A tryptophan on one helix of the target, a DinB superfamily protein from Planctomycetota, marked the binding site. Beside it lay a second helix bearing alanines, a phenylalanine and a glutamate. All structures and outcomes here were computed by a structure prediction model, so they are plausible guesses rather than measurements.

Target: MQFQTDYPGAVAAFKGEACFTLDYSRDRLLHCLKQLDAEQIWQRPHPAMNAVGNIVLHVSGNLRQWITVGCDPMESMPDDRDRPAEFAAARDNPVASTPTELADHLRVAVDDAKDIIESLNKDNLLEPRNIQGFDVTGMGAVWHSVSHLEGHAQETIFATRLLLGDAYRFKDQY

Starting binder: MKFSFYGLLFSMVYSMKNLGVSDKEVLEFMEYVIENSKDFKDMDEGELIEKLEKFFKKFLELKKE

The predicted pose of the binder on its target:
């Protein structure tokens, strides 16, 4: 194993690795999205499971609620997340989003979250916050959302493989 | 380059939080490791994991006081 990044301290290291992990997870979801057509992204592999489109909306909402809005050091927008709507899309409500539109939505959500993470200092990371009814720190909020996206990236890969079977193309690893 | 020193350290943060270590203590541990990490850059993955686990255990013992 070779180290390629050197950070000047713990805050920079935490922020840098958080952003790297968001990019890594995003790219894995995008790899799934590019293999699915407009019908497949809303197809539930089982009635009790989420479609890939729902997962993308869910992780994008989580990133916005927990990082982009929840950790904003300058001014917090109201918590305007409609979490139930993320899961109701294409089940209870009409949806027109394409794989490209969902991919672009995810990219914006990740980029916005990274901008906030890059703006945080040590005091911001340790500052108490209340997000989604939980008492956390800025660091706890970032960590929650980063790990949440990674977990759902694995879920998305599993769902995409169920949908595509032998047609699924693995992403090359470094 | 599936793993790096900082990537492994970030993984340890996840474990520390699951064990109930506070965010302040996590940041202090990361700083402690970074300040003492020049030798860690040249280690293979197995040696690095073992060294980081020993550092974490030592850090927890010092905090118990």
């Amino acid at each position: 194993m070779q180290f390629q990044t050197d950070y000047p301290g713990a805050v920079a290291a935490f922020k840098g690795e958080a952003c790297f992990t968001l990019d890594y997870s995003r790219d894995r979801l995008l790899h799934c999205l590019k293999q699915l057509d407009a019908e497949q992204i809303w197809q539930r592999p089982h009635p009790a499971m989420n479609a890939v489109g729902n997962i993308v909306l869910h992780v994008s909402g989580n990133l916005r609620q927990w990082i982009t809005v929840g950790c904003d050091p300058m001014e917090s927008m109201p918590d305007d997340r409609d979490r139930p709507a993320e899961f109701a899309a294409a089940r209870d409500n009409p949806v027109a989003s394409t794989p490209t539109e969902l991919a672009d939505h995810l990219r914006v959500a990740v980029d916005d979250a990274k901008d906030i993470i890059e703006s945080l200092n040590k005091d911001n990371l340790l500052e108490p916050r209340n997000i989604q009814g939980f008492d956390v720190t800025g660091m706890g909020a970032v960590w929650h959302s980063v790990s949440h996206l990674e977990g759902h990236a694995q879920e998305t890969i599993f769902a995409t493989r169920l949908l595509l079977g032998d047609a699924y193309r693995f992403k090359d690893q470094y | 380059m599936k793993f790096s020193f900082y990537g492994l350290l970030f993984s340890m943060v996840y474990s520390m939080k699951n064990l109930g270590v506070s965010d302040k203590e996590v940041l202090e541990f990361m700083e402690y490791v970074i300040e003492n990490s020049k030798d860690f850059k040249d280690m293979d993955e197995g040696e690095l994991i073992e060294k980081l686990e020993k550092f974490f255990k030592k850090f927890l013992e010092l905090k118990k006081e």

The binder had 65 residues in three helices. On the first, Tyr6 lay against the target's N-terminal loop, while Phe10 and Tyr14 met that tryptophan, target Trp143. The second presented Asp23, Leu27, Met30 and Glu31. Each design was made from the best so far, the baseline, and compared with it.

## Design 1

In the model, Lys2→Ser + Tyr14→His + Lys17→His appeared to leave the binder much better at binding. His14 kept the tyrosine's contact with target Trp143, and His17 settled against the same ring, which lysine had only grazed. Ser2 made no lasting contact. Flat imidazoles may suit the broad indole, though no edit was tested alone. This became the baseline.

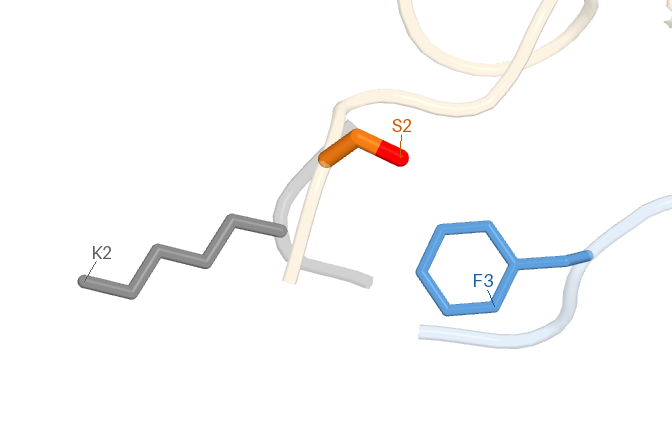
Lys2→Ser near target Phe3, with the old binder overlaid on the new pose, the old side chain gray, the new orange and target residues blue. Each close-up shows one of several predicted models, with close polar atoms joined by dashes; only those that persist from model to model count as bonds in the text.

## Design 2

Met1→Tyr + Ser2→Asp + Phe3→Tyr + Glu31→Arg was predicted to impair binding severely, and no reliable pose emerged. Of these binder residues, only Glu31 had been engaged, touching target Ala10 and hydrogen-bonding to its backbone. The start of a helix, where Ala10 sits, generally welcomes negative charge, so arginine may have been mismatched.

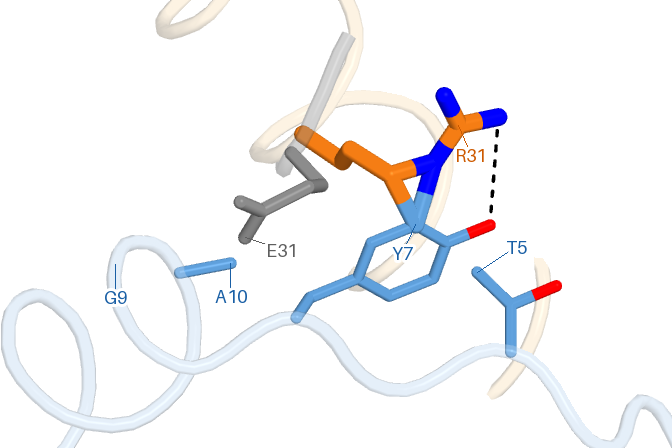
Glu31→Arg beside target Tyr7, Gly9 and Ala10.

## Design 3

In the Phe3→Trp + Ser4→Leu + Asp42→Glu variant, the binder's predicted hold was much weaker. None of these loop positions had a steady target contact before or after. Elsewhere, binder His14 gained a hydrogen bond to target Trp143, and binder Phe10 lost target Ala18. These shifts did not explain so large a decline.

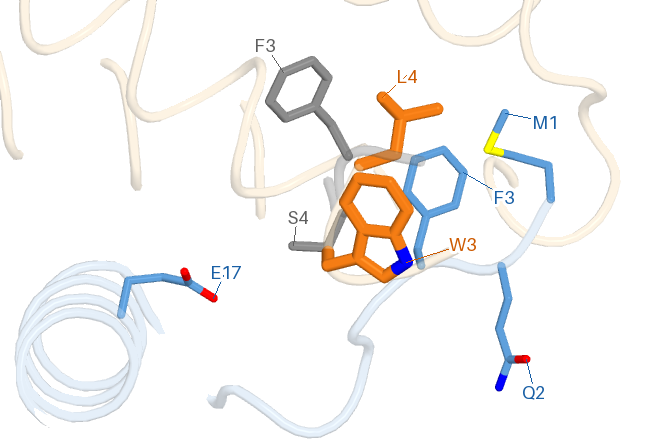
Phe3→Trp + Ser4→Leu near target Met1, Gln2, Phe3 and Glu17.

## Design 4

Ser2→Gly + Phe10→Leu + His17→Val + Glu31→Lys left the modelled binder far worse at binding, with no dependable pose. Binder Phe10 had nestled among target Phe14, Glu17, Ala18 and Trp143, a space leucine might fill poorly. The design also removed a ring from beside target Trp143 and reversed the charge at binder position 31.

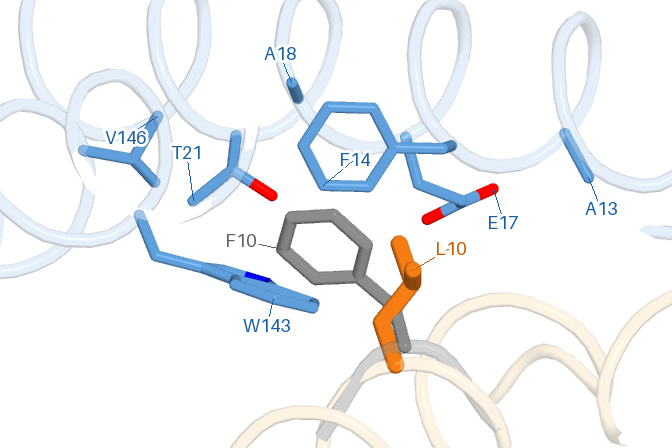
Phe10→Leu, overlaid on the earlier pose, among target Phe14, Glu17, Ala18 and Trp143.

## Design 5

His14→Phe + Val26→Lys + Ile34→Met appeared to impair predicted binding. The new phenylalanine reached target Phe14 and Met139 as well as Trp143, Met34 added target Tyr7 and Ala13, and Lys26 met target Met139 instead of Trp143. However, binder Tyr6 lost its hydrogen bond to the backbone of target Tyr7, and binder Phe10 left target Ala18. The larger side chains may have unseated their neighbours.

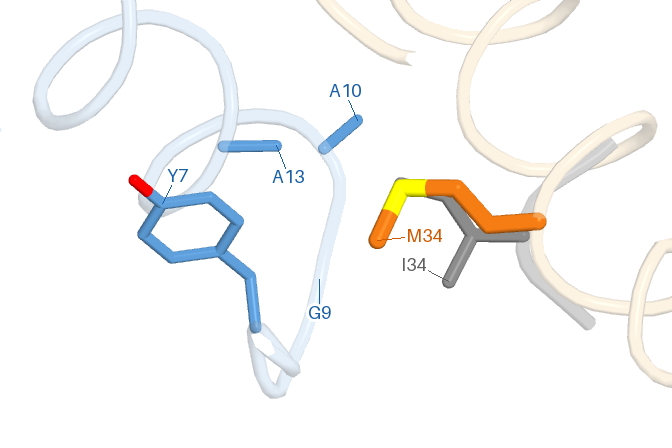
Ile34→Met beside target Tyr7, Gly9, Ala10 and Ala13.

## Design 6

With Phe3→Lys + Phe56→Tyr, the computed hold on the target was stronger. Neither the loop position nor the third-helix position steadily touched the target before or after, and a salt bridge from binder Lys41 to target Asp6 disappeared. The contacts offered no reason for the gain. Both edits entered the baseline.

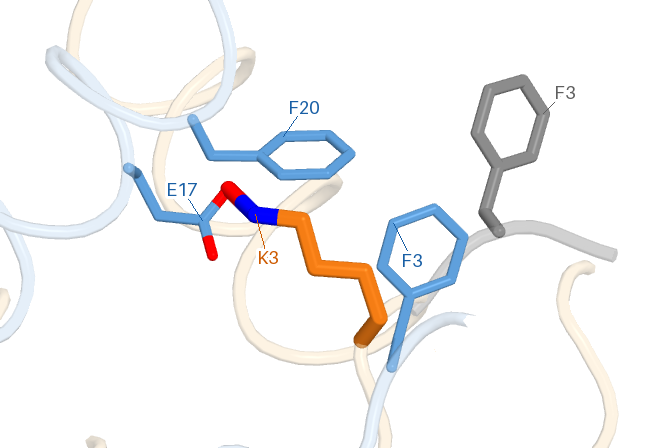
Phe3→Lys near target Phe3, Glu17 and Phe20, with the old binder overlaid on the new pose.

## Design 7

In the model, Tyr6→Met + Phe10→Met + His17→Trp + Asp23→Asn left a much poorer binder that could not be placed with confidence. Binder Tyr6 had hydrogen-bonded to target Asp6 and the Tyr7 backbone, and binder Asp23 to target Thr137. Flexible methionines probably replaced the two rigid rings badly, and neither offered a hydroxyl.

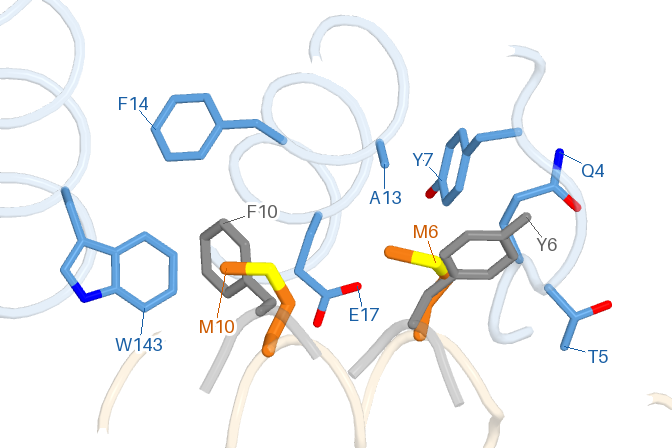
Tyr6→Met + Phe10→Met near target Tyr7, Phe14, Glu17 and Trp143.

## Design 8

Ser2→Phe + Lys3→Val + Phe10→Gln + Asp23→Asn sharply impaired predicted binding, again without a reliable pose. The two loop positions had been free of steady contacts. Likelier causes were a polar amide where the binder's ring had met target Phe14 and Trp143, and the loss of charge beside target Thr137.

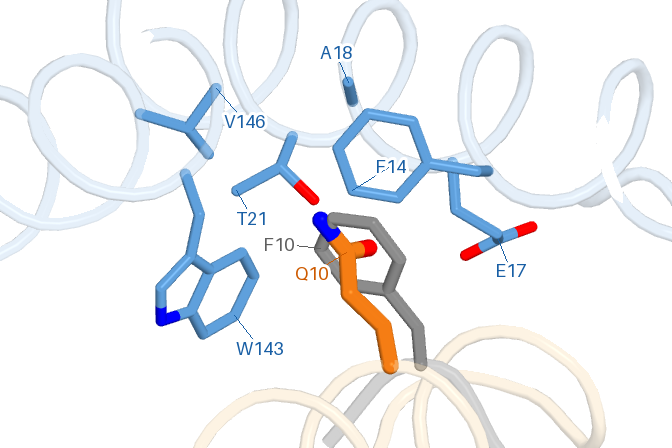
Phe10→Gln among target Phe14, Glu17, Ala18 and Trp143.

## Design 9

In the Lys3→Ser + Phe10→Arg + His14→Tyr variant, the modelled hold was far weaker. Arg10 kept target Trp143 and formed a salt bridge with target Glu150, but gave up target Phe14, Glu17 and Ala18. Tyr14 lost the histidine's contact with target Trp143, while Ser3 picked up target Phe3. An ion pair apparently could not make up for the lost packing.

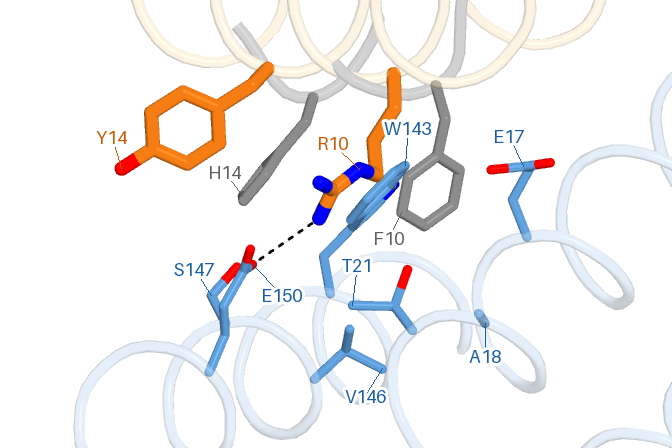
Phe10→Arg + His14→Tyr near target Glu17, Trp143 and Glu150.

## Design 10

Met12→Phe + Met16→Leu + Glu31→Asp + Leu60→Gln left the modelled binder better at binding. Asp31 preserved the packing and backbone hydrogen bond at target Ala10 with a shorter acidic side chain. The other edited positions stayed clear of the target, and binder Met1 gained target Tyr24. The contacts did not settle the cause, and all four edits were carried forward.

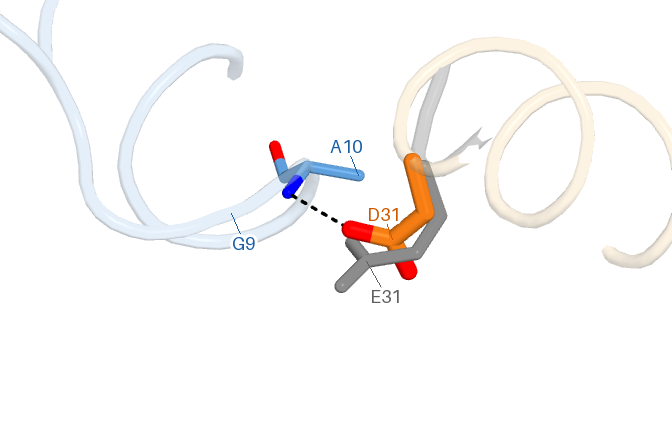
Glu31→Asp beside target Gly9 and Ala10.

## Design 11

Met1→Trp + Tyr6→Leu + Val13→Tyr + His14→Leu was predicted to impair binding greatly. Trp1 still met target Tyr24, but the pose shifted. Leu6 lost target Asp6, Glu17 and the hydrogen bond to the Tyr7 backbone. Binder positions 13, 14 and 17 all left target Trp143, with Tyr13 meeting target Met139 instead. Disturbing both patches plausibly explained the decline.

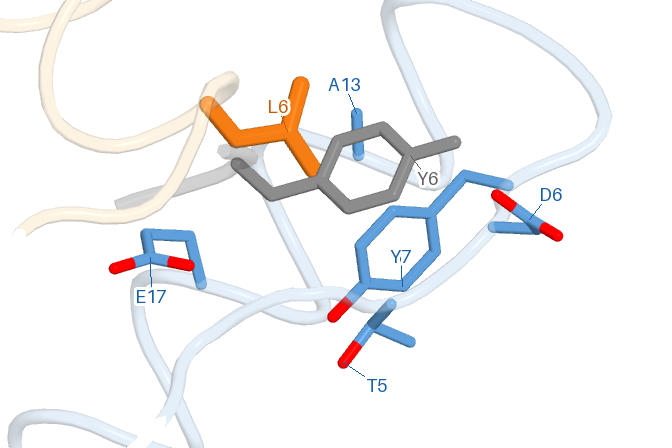
Tyr6→Leu beside target Asp6, Tyr7, Ala13 and Glu17.

## Design 12

With Phe10→Ser + Val13→Glu + His17→Leu + Met30→Ala, the predicted hold was much weaker and the pose uncertain. Binder Phe10 and Met30 had both covered target Phe14, and their small replacements probably left a gap. Glu13 also put a charge where valine had packed against target Trp143.

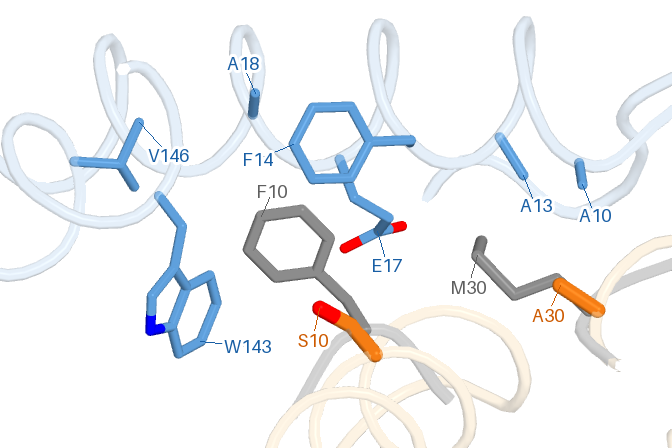
Phe10→Ser + Met30→Ala near target Ala10, Ala13, Phe14 and Trp143.

## Design 13

In the model, His14→Phe + Asp23→Ser + Leu27→Gln made binding far worse, with no trustworthy pose. Binder Leu27 had lain among target Ala10, Lys122, Leu126 and Met139, a largely nonpolar surface that probably suited glutamine less. Serine may also have been too short to reach target Thr137 as aspartate had.

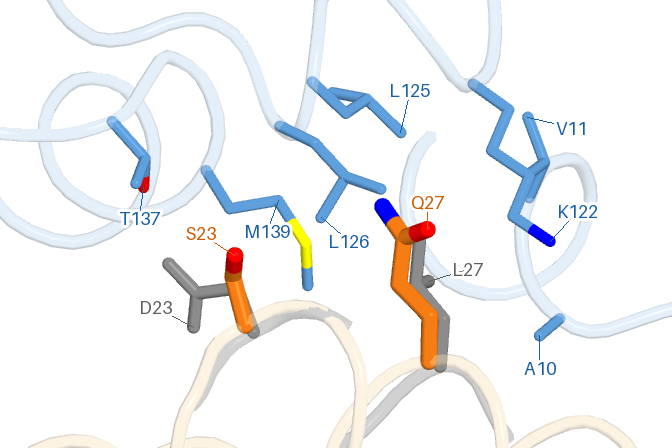
Asp23→Ser + Leu27→Gln, overlaid on the earlier pose, near target Ala10, Leu126, Thr137 and Met139.

## Design 14

Ser4→Lys + Tyr6→Ile + Val26→Phe + Leu27→Glu severely impaired predicted binding and yielded no reliable pose. Binder Ser4 and Val26 had only brushed the target. More likely culprits were isoleucine, which could not hydrogen-bond to target Tyr7 through its side chain, and glutamate, which brought charge to the patch around target Leu126.

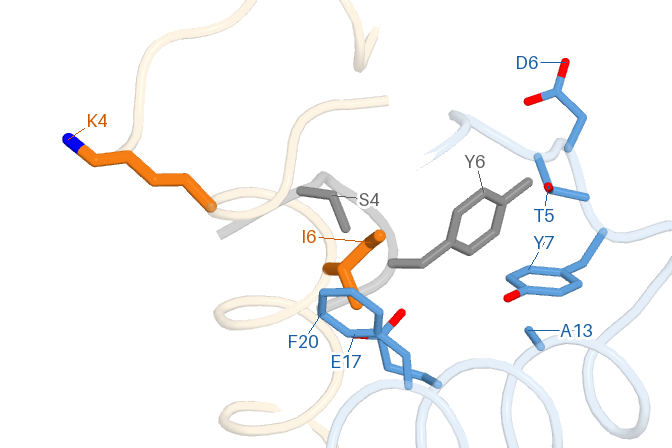
Ser4→Lys + Tyr6→Ile, overlaid on the earlier pose, near target Asp6, Tyr7, Ala13 and Glu17.

## Design 15

In the Met1→Ile + Tyr6→Phe + Val13→Met + Leu27→Tyr variant, the computed hold was far weaker. Phe6, lacking only the hydroxyl, retained just target Ala13, suggesting that the hydrogen bond had positioned the ring. Ile1 lost target Tyr24, while Met13 kept target Trp143. Tyr27 added target Val11, but its bulk may have cost binder Asp31 its hydrogen bond to target Ala10.

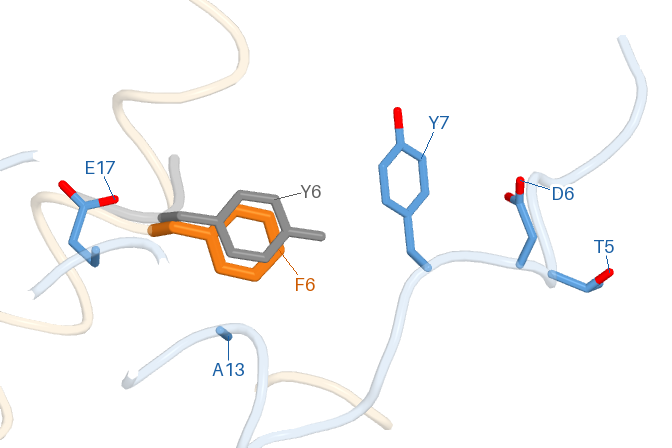
Tyr6→Phe beside target Asp6, Tyr7, Ala13 and Glu17.

## Design 16

Ser2→Asp + Gly7→Gln + Ser15→Gly + Leu48→Ile appeared to leave the modelled binder better at binding. Binder Gly7 had scarcely reached target Glu17. Gln7 hydrogen-bonded to its side chain and backbone and to target Thr21, and rested against target Phe20. The other edited positions made no steady contact, so this amide, both donor and acceptor, was the likeliest contributor. The design became the baseline.

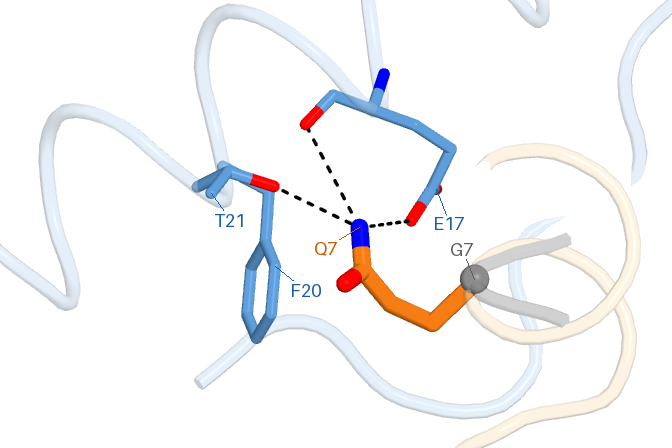
Gly7→Gln beside target Glu17, Phe20 and Thr21.

## Design 17

Ser4→Ala + Gln7→Val + His14→Phe + Met30→Leu was predicted to impair binding. Val7 lost all the glutamine's contacts. Leu30 kept target Ala10 but not Ala13 or Phe14, perhaps for lack of methionine's reach. The new phenylalanine added target Ser147, while binder Phe10 slipped off target Ala18 and Trp143.

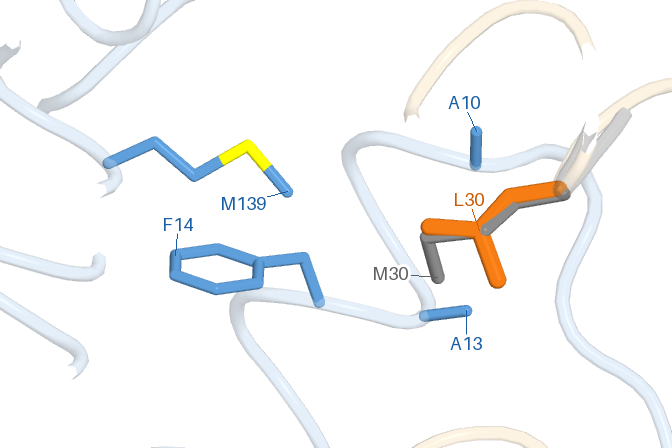
Met30→Leu near target Ala10, Ala13, Phe14 and Met139.

## Design 18

With Phe10→Tyr + Val26→Trp, the predicted hold was much weaker. Tyr10 kept target Phe14 and Trp143 but lost Glu17 and Ala18, and binder Gln7 lost its hydrogen bonds to target Thr21 and the Glu17 backbone. Trp26 packed against target Met139, which valine had only skimmed. Either the added hydroxyl or the bulky indole may have displaced the first helix.

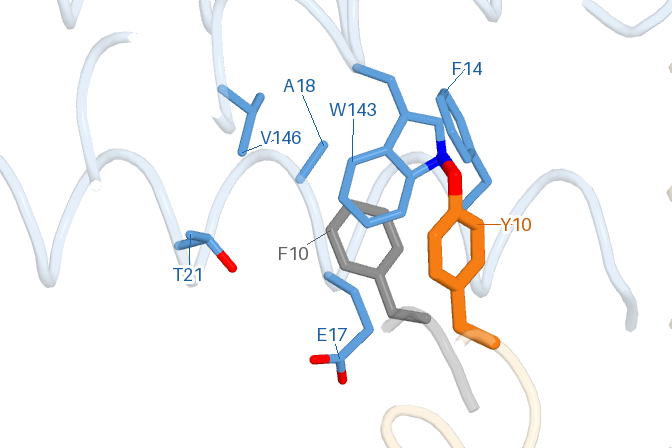
Phe10→Tyr among target Phe14, Glu17, Ala18 and Trp143.

## What the target wants

Design 16 was the best overall, with a confidently modelled interface and much better predicted binding than the starting binder.

Final binder: MDKSFYQLLFSFVHGLHNLGVSDKEVLEFMDYVIENSKDFKDMDEGEIIEKLEKFYKKFQELKKE

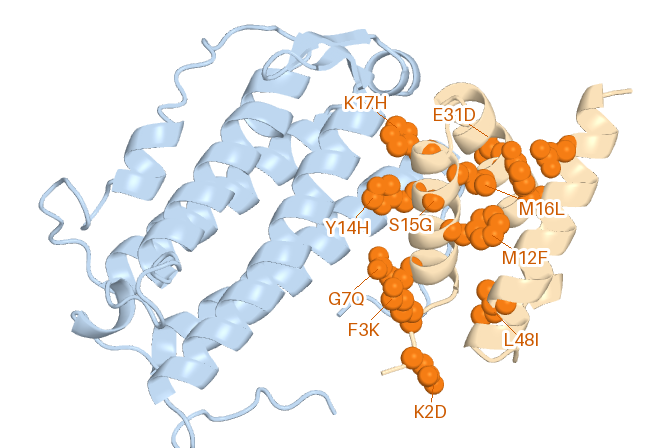
The final complex, with the target pale blue, the binder pale orange and side chains that differ from the start as orange spheres.

On the binder's first helix, the predictions favored Phe10 between target Phe14 and Trp143, with Val13, His14 and His17 gathered around the tryptophan. They favored Tyr6, whose hydroxyl could engage the backbone of target Tyr7, and Gln7 for hydrogen bonds to target Glu17 and Thr21.

On the second helix, they favored Leu27 against target Leu126 and Met139, and the long, nonpolar Met30 over target Ala13 and Phe14. Acidic residues flanked these, with binder Asp23 at target Thr137 and binder Asp31, or glutamate, at the backbone of target Ala10.

The predictions argued against replacing binder Tyr6, Phe10 or Leu27, even with close relatives, and against positive charge at position 31, phenylalanine at 14 or extra bulk at 26. Because edits always came in groups, these preferences remain inferences. New contacts often accompanied worse predicted binding when established ones were lost, so the predictions favored additions that left the existing packing and hydrogen bonds in place.